The target was an MGS-like domain-containing protein: MIAQKNIVLIAHESKKLELADFVNQHQEFFSQSLTVAWPSISEVLHQQAGIAISQQIPAATSGGYQTINSLVNSGNILAVIFLRDFLIPQPGQANEEALLRSCNINQVLLATNLPTAEAIVHYIKHLLEHQ

The starting antibody Fv, its heavy chain (HC) and light chain (LC) each numbered sequentially, was: VH: QVQLQQSGSELVRPGASVKLSCKASGYTFTDYLMHWVKQRPGQGLEWIGTINTGNGNAYYDEKFKNKATLTVDTSSSTAFMQLSSLTSEDSAVYFCTRTPILTEDYDAAPYWGQGTLVTVSA VL: QAVVTQESALTTSPGETVTLTCRSSTGAVGLVFTANWVQEKPDHFFTGLIGDTINRNPGVPARFSGSLIGHKAALTITGAQTEDESVYFCALQLLSVWVFGGGTKLTVL

In silico complex, binder last:
């Protein structure tokens, strides 16, 4: 039997409340999922959506992106939901681009905005419910 | 050596509850998910649920959400499954098996408990 | 809920190559569903063989391999041995959800 694959839930700081609201709107789905997040996201998901993260990883500034890359490359990740703020310059943008590249190379589901995140969740729900 | 030692057979009456145990040894208990599986006589396998031993979160198949309750005691490295409101359809052998929560090394549940027979009889 | 379908029984001979298959009612194995193969020997002795569709557990003989064939998961035994006579279950996994197939009884004569 294989280790269950995880969903990465991360966001830029300006998007973390939007991420929490999205997760709360799909609370039943995410309560049935193994989830990975760094500390600032883990805190807001607990407070705003009542979700306990399955595995906490280091903060983005402390190797969080590298840890996610390692998990993606080792086959531990089903999907990455990374809500990005494209209007505000972000430190560490090269780390973000490396993560996006790893997702594409490993054919991991990837959302960087809410409409795409909705599509991923809807698709997975459909596969689990439709016989 | 990894071992999953399950509790002994149970003979119970309809409507009662039973609590089954799965004691782990030979590895770090909280690094692994514990899965519970049902096998009725002459039938295949059904996944009941999974518990994250590190944080206590449990995940259930829809059919078992109101039947099974998964818990852990990390101090004794033991996972538990309570079955409630027993009926004849709950008569089966119940197994535990583990998989990693997250790992650098792959581990596809090579180890299973020996099974616990539950017989529900009036 | 997805239905996982396996051959109910297959017969092979020592030294032959045999392939067991596993498909979902959705036809989506290899996209987001992963396949796992479990061997049941007599008296409820279960051993995980293959996970994540292709990954062999340490200690599993090299004659066992996992693959995708079209939209189905496949377990291939290259050079079957008499000790391979068992029931083989496929389990498809998505997130925390597992769905078992009915099992394939392999007879080696």
């Amino acid at each position: 039997m294989i280790a269950q694959k995880n969903i990465v839930l991360i966001a830029h700081e300006s998007k973390k409340l939007e991420l929490a609201d999205f997760v709360n709107q799909h609370q039943e789905f995410f309560s049935q999922s193994l989830t990975v997040a760094w500390p600032s996201i883990s805190e807001v998901l607990h407070q705003q959506a009542g979700i306990a993260i399955s595995q906490q990883i280091p903060a983005a500034t402390s190797g969080g992106y590298q840890t996610i890359n390692s998990l993606v490359n080792s086959g531990n990740i089903l999907a990455v939901i990374f809500l990005r703020d494209f209007l505000i310059p972000q430190p560490g943008q090269a780390n973000e681009e490396a993560l996006l590249r790893s997702c594409n190379i490993n054919q991991v589901l990837l959302a960087t905005n809410l409409p795409t995140a909705e599509a991923i969740v809807h698709y997975i729900k459909h596969l689990l419910e439709h016989q | 050596q990894v071992q999953l030692q399950q509790s002994g057979s149970e003979l119970v009456r309809p409507g009662a509850s039973v609590k089954l145990s799965c004691k782990a040894s030979g590895y770090t208990f909280t690094d692994y998910l514990m899965h519970w599986v049902k096998q009725r006589p002459g039938q295949g396998l059904e996944w009941i649920g999974t518990i994250n031993t590190g944080n206590g979160n449990a995940y259930y198949d829809e059919k078992f959400k109101n039947k099974a309750t998964l818990t852990v005691d990390t101090s004794s490295s033991t996972a538990f499954m309570q079955l409630s409101s027993l009926t004849s359809e709950d008569s089966a052998v119940y197994f535990c098996t583990r998989t990693p929560i997250l790992t650098e090394d792959y581990d596809a549940a090579p180890y299973w408990g020996q099974g616990t027979l539950v017989t529900v009889s009036a | 809920q997805a239905v996982v379908t396996q051959e109910s029984a297959l017969t092979t001979s020592p030294g032959e190559t045999v392939t067991l298959t596993c498909r979902s009612s959705t036809g989506a194995v290899g996209l987001v569903f992963t396949a796992n193969w479990v061997q049941e020997k007599p008296d409820h002795f279960f051993t995980g063989l293959i996970g994540d569709t292709i990954n062999r557990n340490p200690g599993v003989p090299a004659r066992f391999s996992g693959s995708l064939i079209g939209h189905k998961a496949a377990l291939t035994i290259t050079g079957a041995q008499t000790e391979d006579e068992s029931v083989y279950f496929c389990a498809l996994q998505l997130l925390s959800v597992w769905v078992f197939g009915g099992g394939t009884k392999l007879t080696v004569l």

All structures and binding effects were computed rather than measured.

The LC A28T + Q93K variant, set against the starting design, was a weaker predicted binder. LC Ala28 had grazed target Leu127, and LC Gln93 had rested against target Gln4. The variant could not be placed reliably on the target, so its contacts offered no explanation. The starting sequence remained the working design.

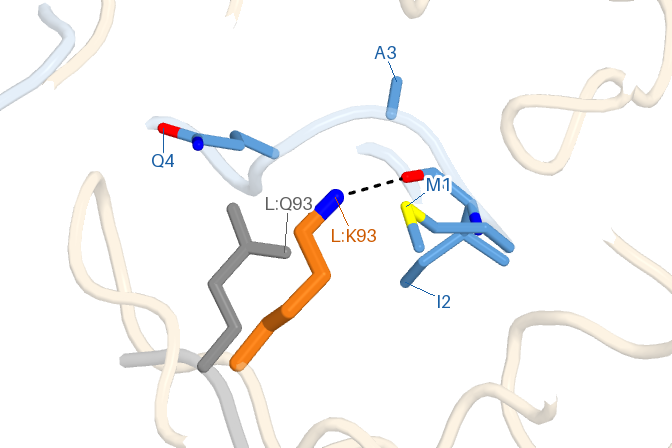
LC Q93K beside target Met1 to Gln4, with the old side chain gray, the new one orange and target residues blue. These views use one predicted model apiece and draw its polar contacts as dashes; the text goes by what most predictions agree on, which may be fewer bonds.

Introducing HC G54N + A58P raised the predicted affinity. Neither CDR-H2 position held a steady target contact before or after, so any benefit was probably indirect, perhaps from proline restricting the backbone. Both substitutions were kept.

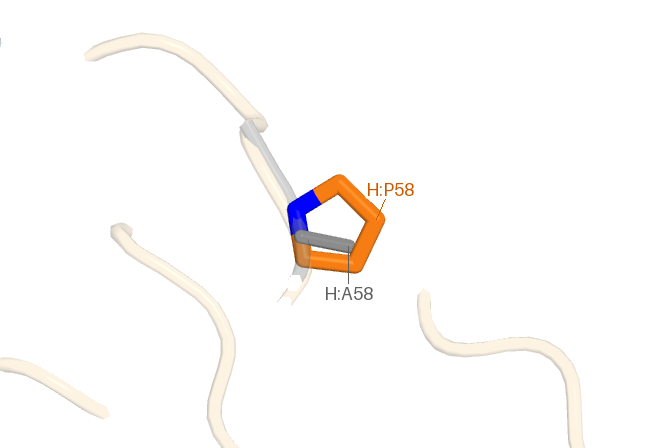
HC A58P, with no target residue near enough to draw.

For HC L102I + Y106S, the computed verdict was improved binding. In CDR-H3, Ile102 lay against target Gln55, Leu71 and Asn76, as leucine had, while Ser106 gave up tyrosine's faint contact with target Ile2. The binder also shifted, forming hydrogen bonds from HC Asn52 and Asn54 to target Ser54, and from the HC Ile101 backbone to target Asn6. This new seating may have explained the gain, and both substitutions were carried forward.

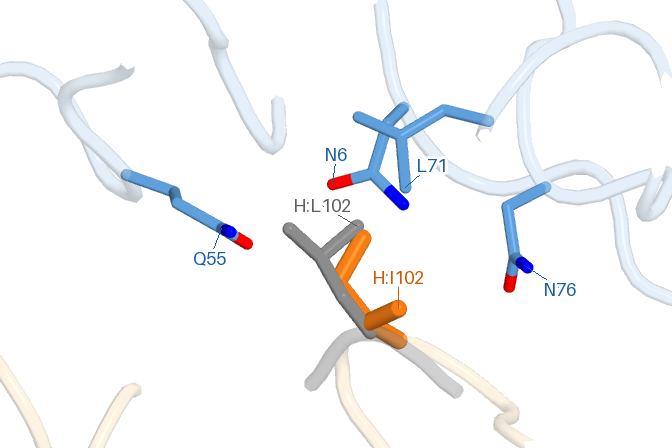
HC L102I among target Asn6, Gln55, Leu71 and Asn76.

The design HC I102M + LC L94F was classed as strongly affinity-reducing in the predictions. HC Met102 kept isoleucine's partners and also reached target Asn6 and Val36. In CDR-L3, Phe94 retained target Leu78, Ile124 and Leu128 but lost Leu127, as did LC Thr26. The aromatic ring may have fitted this hydrophobic patch poorly, although methionine could also have been responsible. Both were discarded.

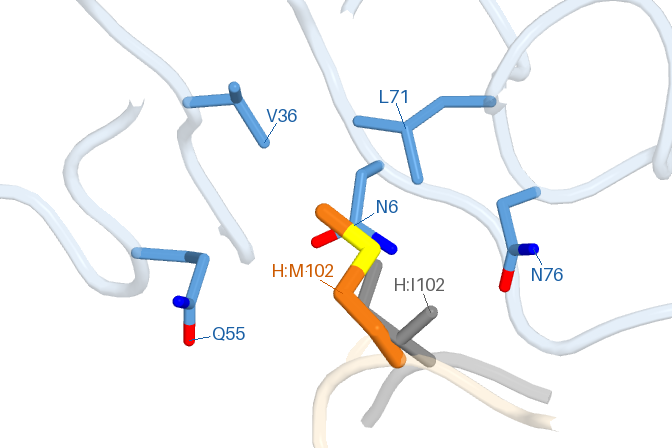
HC I102M among target Asn6, Val36, Gln55, Leu71 and Asn76.

In modelled binding, the LC D52I + S96Y variant was severely impaired. Asp52 in CDR-L2 had formed a salt bridge with target Lys5, and Ser96 in CDR-L3 a hydrogen bond to the backbone of target Gln32. The replacements made only packing contacts, isoleucine with target Met1 to Ala3 and tyrosine with target Gln32 to Leu34. Added packing apparently could not repay the lost polar interactions, and the working design stood.

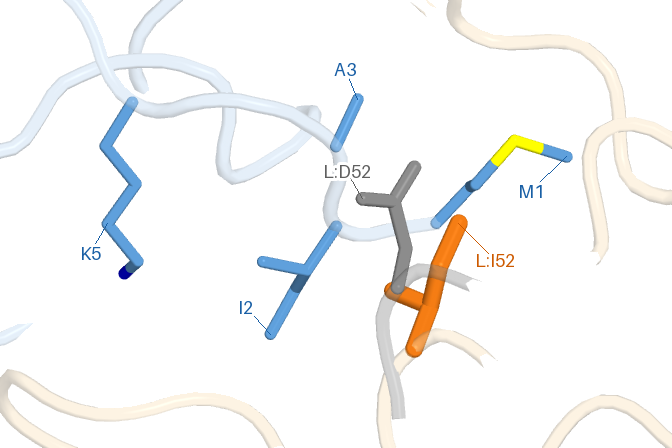
LC D52I near target Met1, Ile2, Ala3 and Lys5.

Carrying LC G30E + T34S, the binder was predicted to bind worse than the working design. In CDR-L1, positions 30 and 31 lost their backbone hydrogen bonds to target Gln4, possibly because glycine had allowed a conformation that glutamate disfavored. LC Thr34 had sat against target Ile2 and Ala3, whereas serine, a methyl group smaller, only brushed Ala3. Neither substitution was kept.

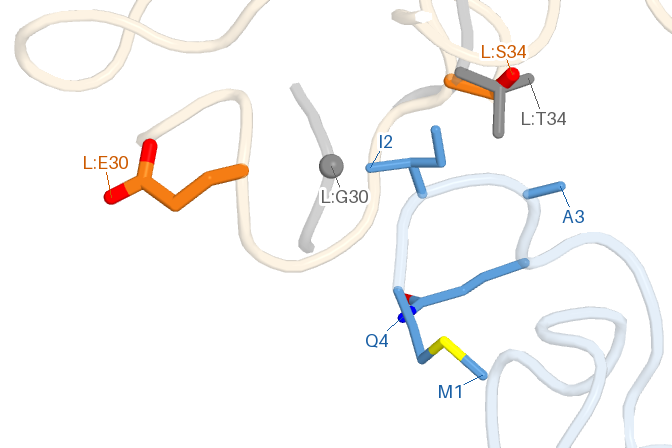
LC G30E + T34S alongside target Met1 to Gln4.

The HC N54G + E104K variant, compared with the working design, was a stronger predicted binder. Restoring glycine removed a hydrogen bond to the backbone of target Ser54, and CDR-H3 position 104 had no lasting contact with either charge. The contacts did not explain the gain, but suggested that this hydrogen bond was dispensable. The variant became the working design.

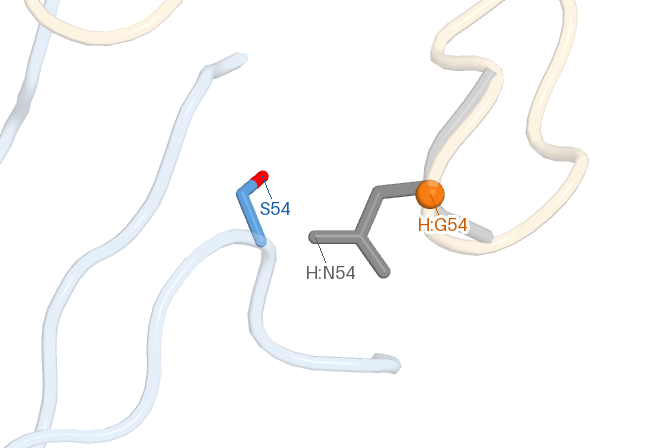
HC N54G next to target Ser54.

Introducing HC N57L + LC L31T left the predicted affinity about the same. HC position 57 stayed at the rim, skimming target Ala52. LC Thr31 preserved leucine's hydrogen bond to target Gln4, plausibly because it came from the backbone. With no clear gain, the pair was not adopted.

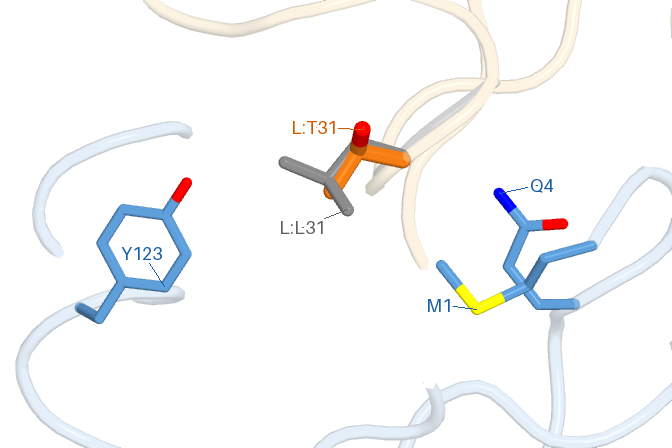
LC L31T near target Met1, Gln4 and Tyr123.

For LC I54F + V99S, the computed verdict was worsened binding. In CDR-L2, Phe54 traded a glancing contact with target Ile2 for one with Met1. In CDR-L3, Ser99 gained a hydrogen bond to target Gln131 where valine had no stable partner. However, LC Thr26 lost its hold on target Leu127 and LC Gln1 its bond to target Glu129, which may have outweighed the addition. The pair was dropped.

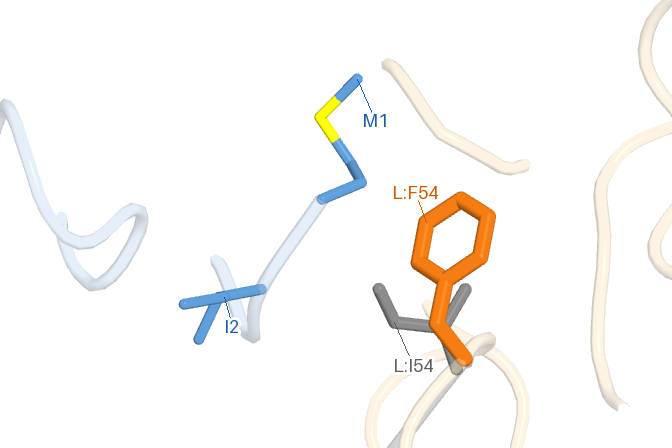
LC I54F beside target Met1 and Ile2.

The predictions classed HC T53P + LC W98L as affinity-enhancing. Neither position, in CDR-H2 and CDR-L3 respectively, engaged the target consistently just before or after the change. Elsewhere, LC Thr26 gained contact with target Gln131, while the bond from LC Gln1 to target Glu129 disappeared and so seemed inessential. Altered loop shape was a possible cause, but the contacts left the question open. Both substitutions were retained.

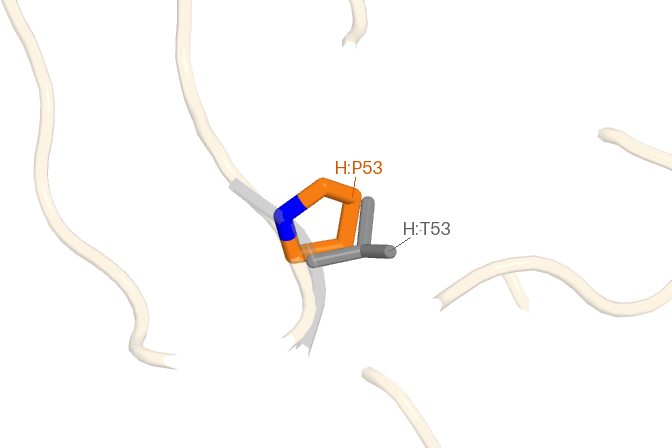
HC T53P, with no target residue within drawing distance.

In predicted binding, the HC N57W + LC T53Y variant was impaired. Tryptophan pressed against target Ala52, which asparagine had only grazed, and the CDR-L2 tyrosine kept threonine's contact with target Ile2. Yet CDR-L1 lost its hydrogen bonds from Thr26 to target Leu127 and from Gly30 to target Gln4, suggesting that the substitutions had disturbed that loop. The working design was unchanged.

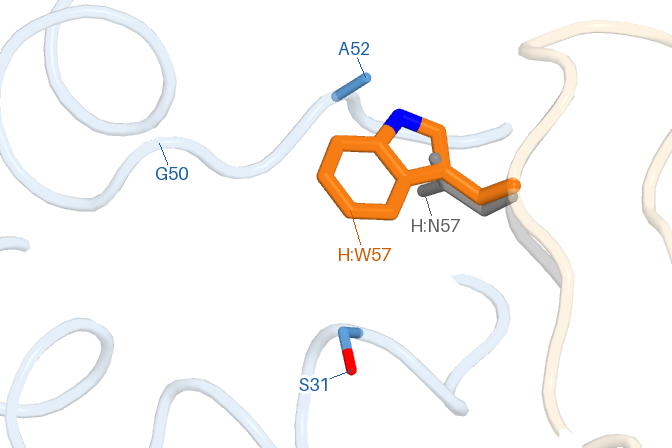
HC N57W near target Ser31, Gly50 and Ala52.

With HC I101H + LC V32Q, the binder was expected to bind far worse than the working design. HC His101 leaned on target Leu34 and Ser54 but lost the backbone hydrogen bond to target Asn6, and HC Thr103 lost its own to target Asn76. LC Gln32 stayed against target Leu78 and Leu127 and added a hydrogen bond to Tyr123. Either a displaced CDR-H3 or a polar amide beside leucines could have been costly. Both substitutions were rejected.

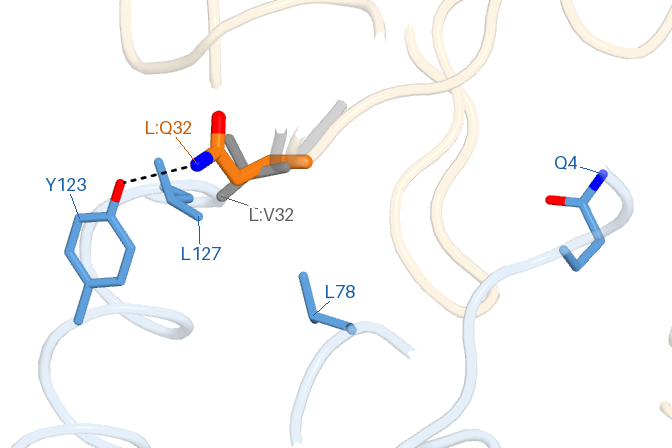
LC V32Q among target Gln4, Leu78, Tyr123 and Leu127.

The LC L31V + T53I variant, set against the working design, was a weaker predicted binder. The shorter LC Val31 kept its backbone bond to target Gln4 but no longer reached target Gln107. LC Ile53 still touched target Ile2, yet LC Gly30 lost its bond to target Gln4, as it had in the design containing LC T53Y. This hinted that threonine suited position 53, though neither design isolated it. The pair was set aside.

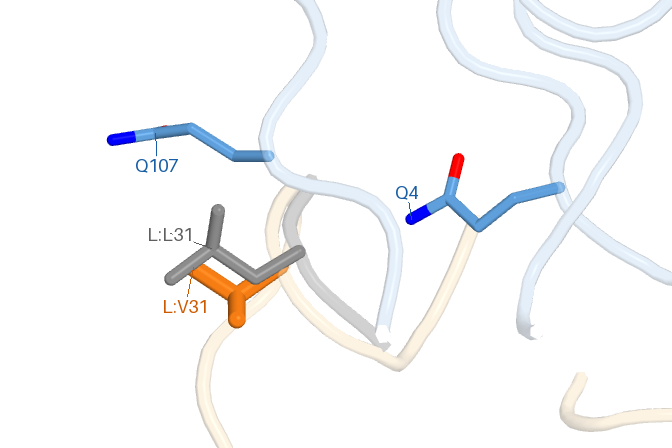
LC L31V with target Gln4 and Gln107.

Introducing HC I102P + LC T26V sharply lowered the predicted affinity. HC Pro102 left target Leu71 for Ala3, Gln4 and Asn6 while keeping Asn76, the binder shifted, and HC Ile101 lost its bond to target Asn6. LC Val26 still met target Leu127 and Gln131 but lacked the hydroxyl to bond with the Leu127 backbone. A proline-distorted loop, the missing hydroxyl or both may have been responsible. Neither substitution was carried forward.

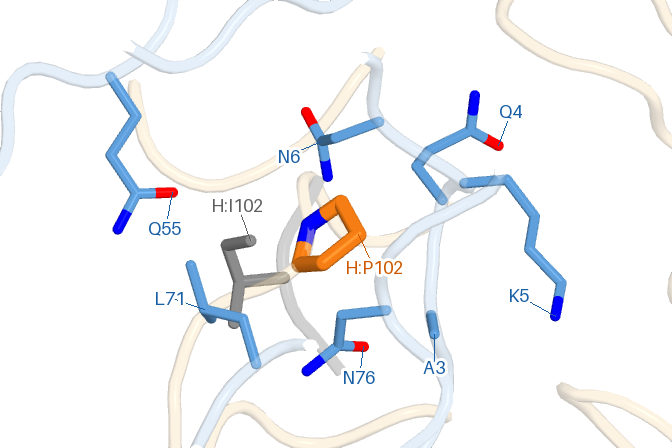
HC I102P near target Ala3 to Asn6, Gln55, Leu71 and Asn76.

For LC D52W + L95V, the computed verdict was greatly worsened binding. LC Trp52 spread over target Ala3, Lys5, Gly75 and Asn76 but, like isoleucine earlier, could form no salt bridge. LC Leu95 had nestled among target Ile7, Phe29, Leu78 and Ile124, whereas valine touched only Leu128. Losing the charge pair and vacating this hydrophobic site were both plausible causes, and the variant was discarded.

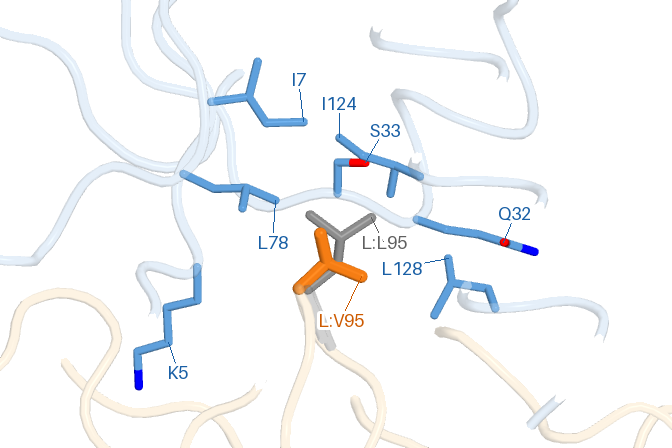
LC L95V with target residues including Ile7, Leu78, Ile124 and Leu128.

The best design overall carried HC T53P + A58P + L102I + E104K + Y106S and LC W98L. It had a confidently modelled interface and was predicted to bind far better than the start.

Its sequence was: VH: QVQLQQSGSELVRPGASVKLSCKASGYTFTDYLMHWVKQRPGQGLEWIGTINPGNGNPYYDEKFKNKATLTVDTSSSTAFMQLSSLTSEDSAVYFCTRTPIITKDSDAAPYWGQGTLVTVSA VL: QAVVTQESALTTSPGETVTLTCRSSTGAVGLVFTANWVQEKPDHFFTGLIGDTINRNPGVPARFSGSLIGHKAALTITGAQTEDESVYFCALQLLSVLVFGGGTKLTVL

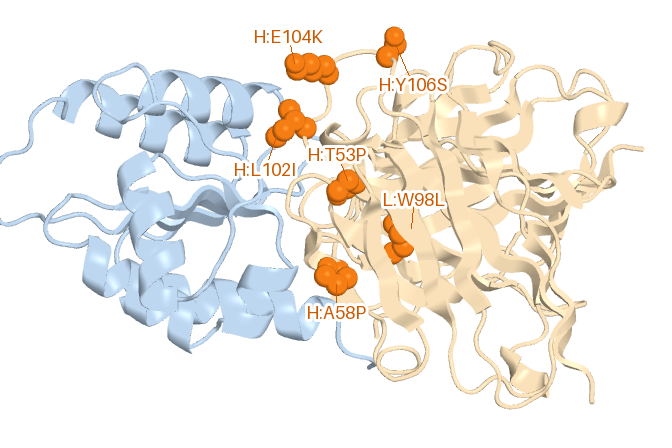
The final complex, with the target pale blue, the binder pale orange and side chains that differ from the start as orange spheres.

Against this target, the predictions favored aliphatic side chains on the hydrophobic surface formed by target Ile7, Phe29, Leu78, Ile124, Leu127 and Leu128, supplied by LC Val32, Leu94, Leu95 and Val97. Around it they favored specific polar partners: LC Asp52 for target Lys5, and the small hydroxyl residues LC Thr26 and Ser96 for the backbones of target Leu127 and Gln32. They also favored loops able to bond through their own backbones, LC Gly30 and Leu31 to target Gln4, and HC Ile101 and Thr103 to target Asn6 and Asn76, with HC Ile102 resting on target Leu71.

Because substitutions came in pairs, these individual preferences remained inferences. The predicted gains came with conservative changes or changes at positions with little direct contact, including the CDR-H2 prolines. The predictions disfavored designs that traded polar anchors for bulk, resized LC Leu94 or Leu95, or disturbed the backbone bonds of CDR-L1 and CDR-H3, even when a new side chain touched more of the target.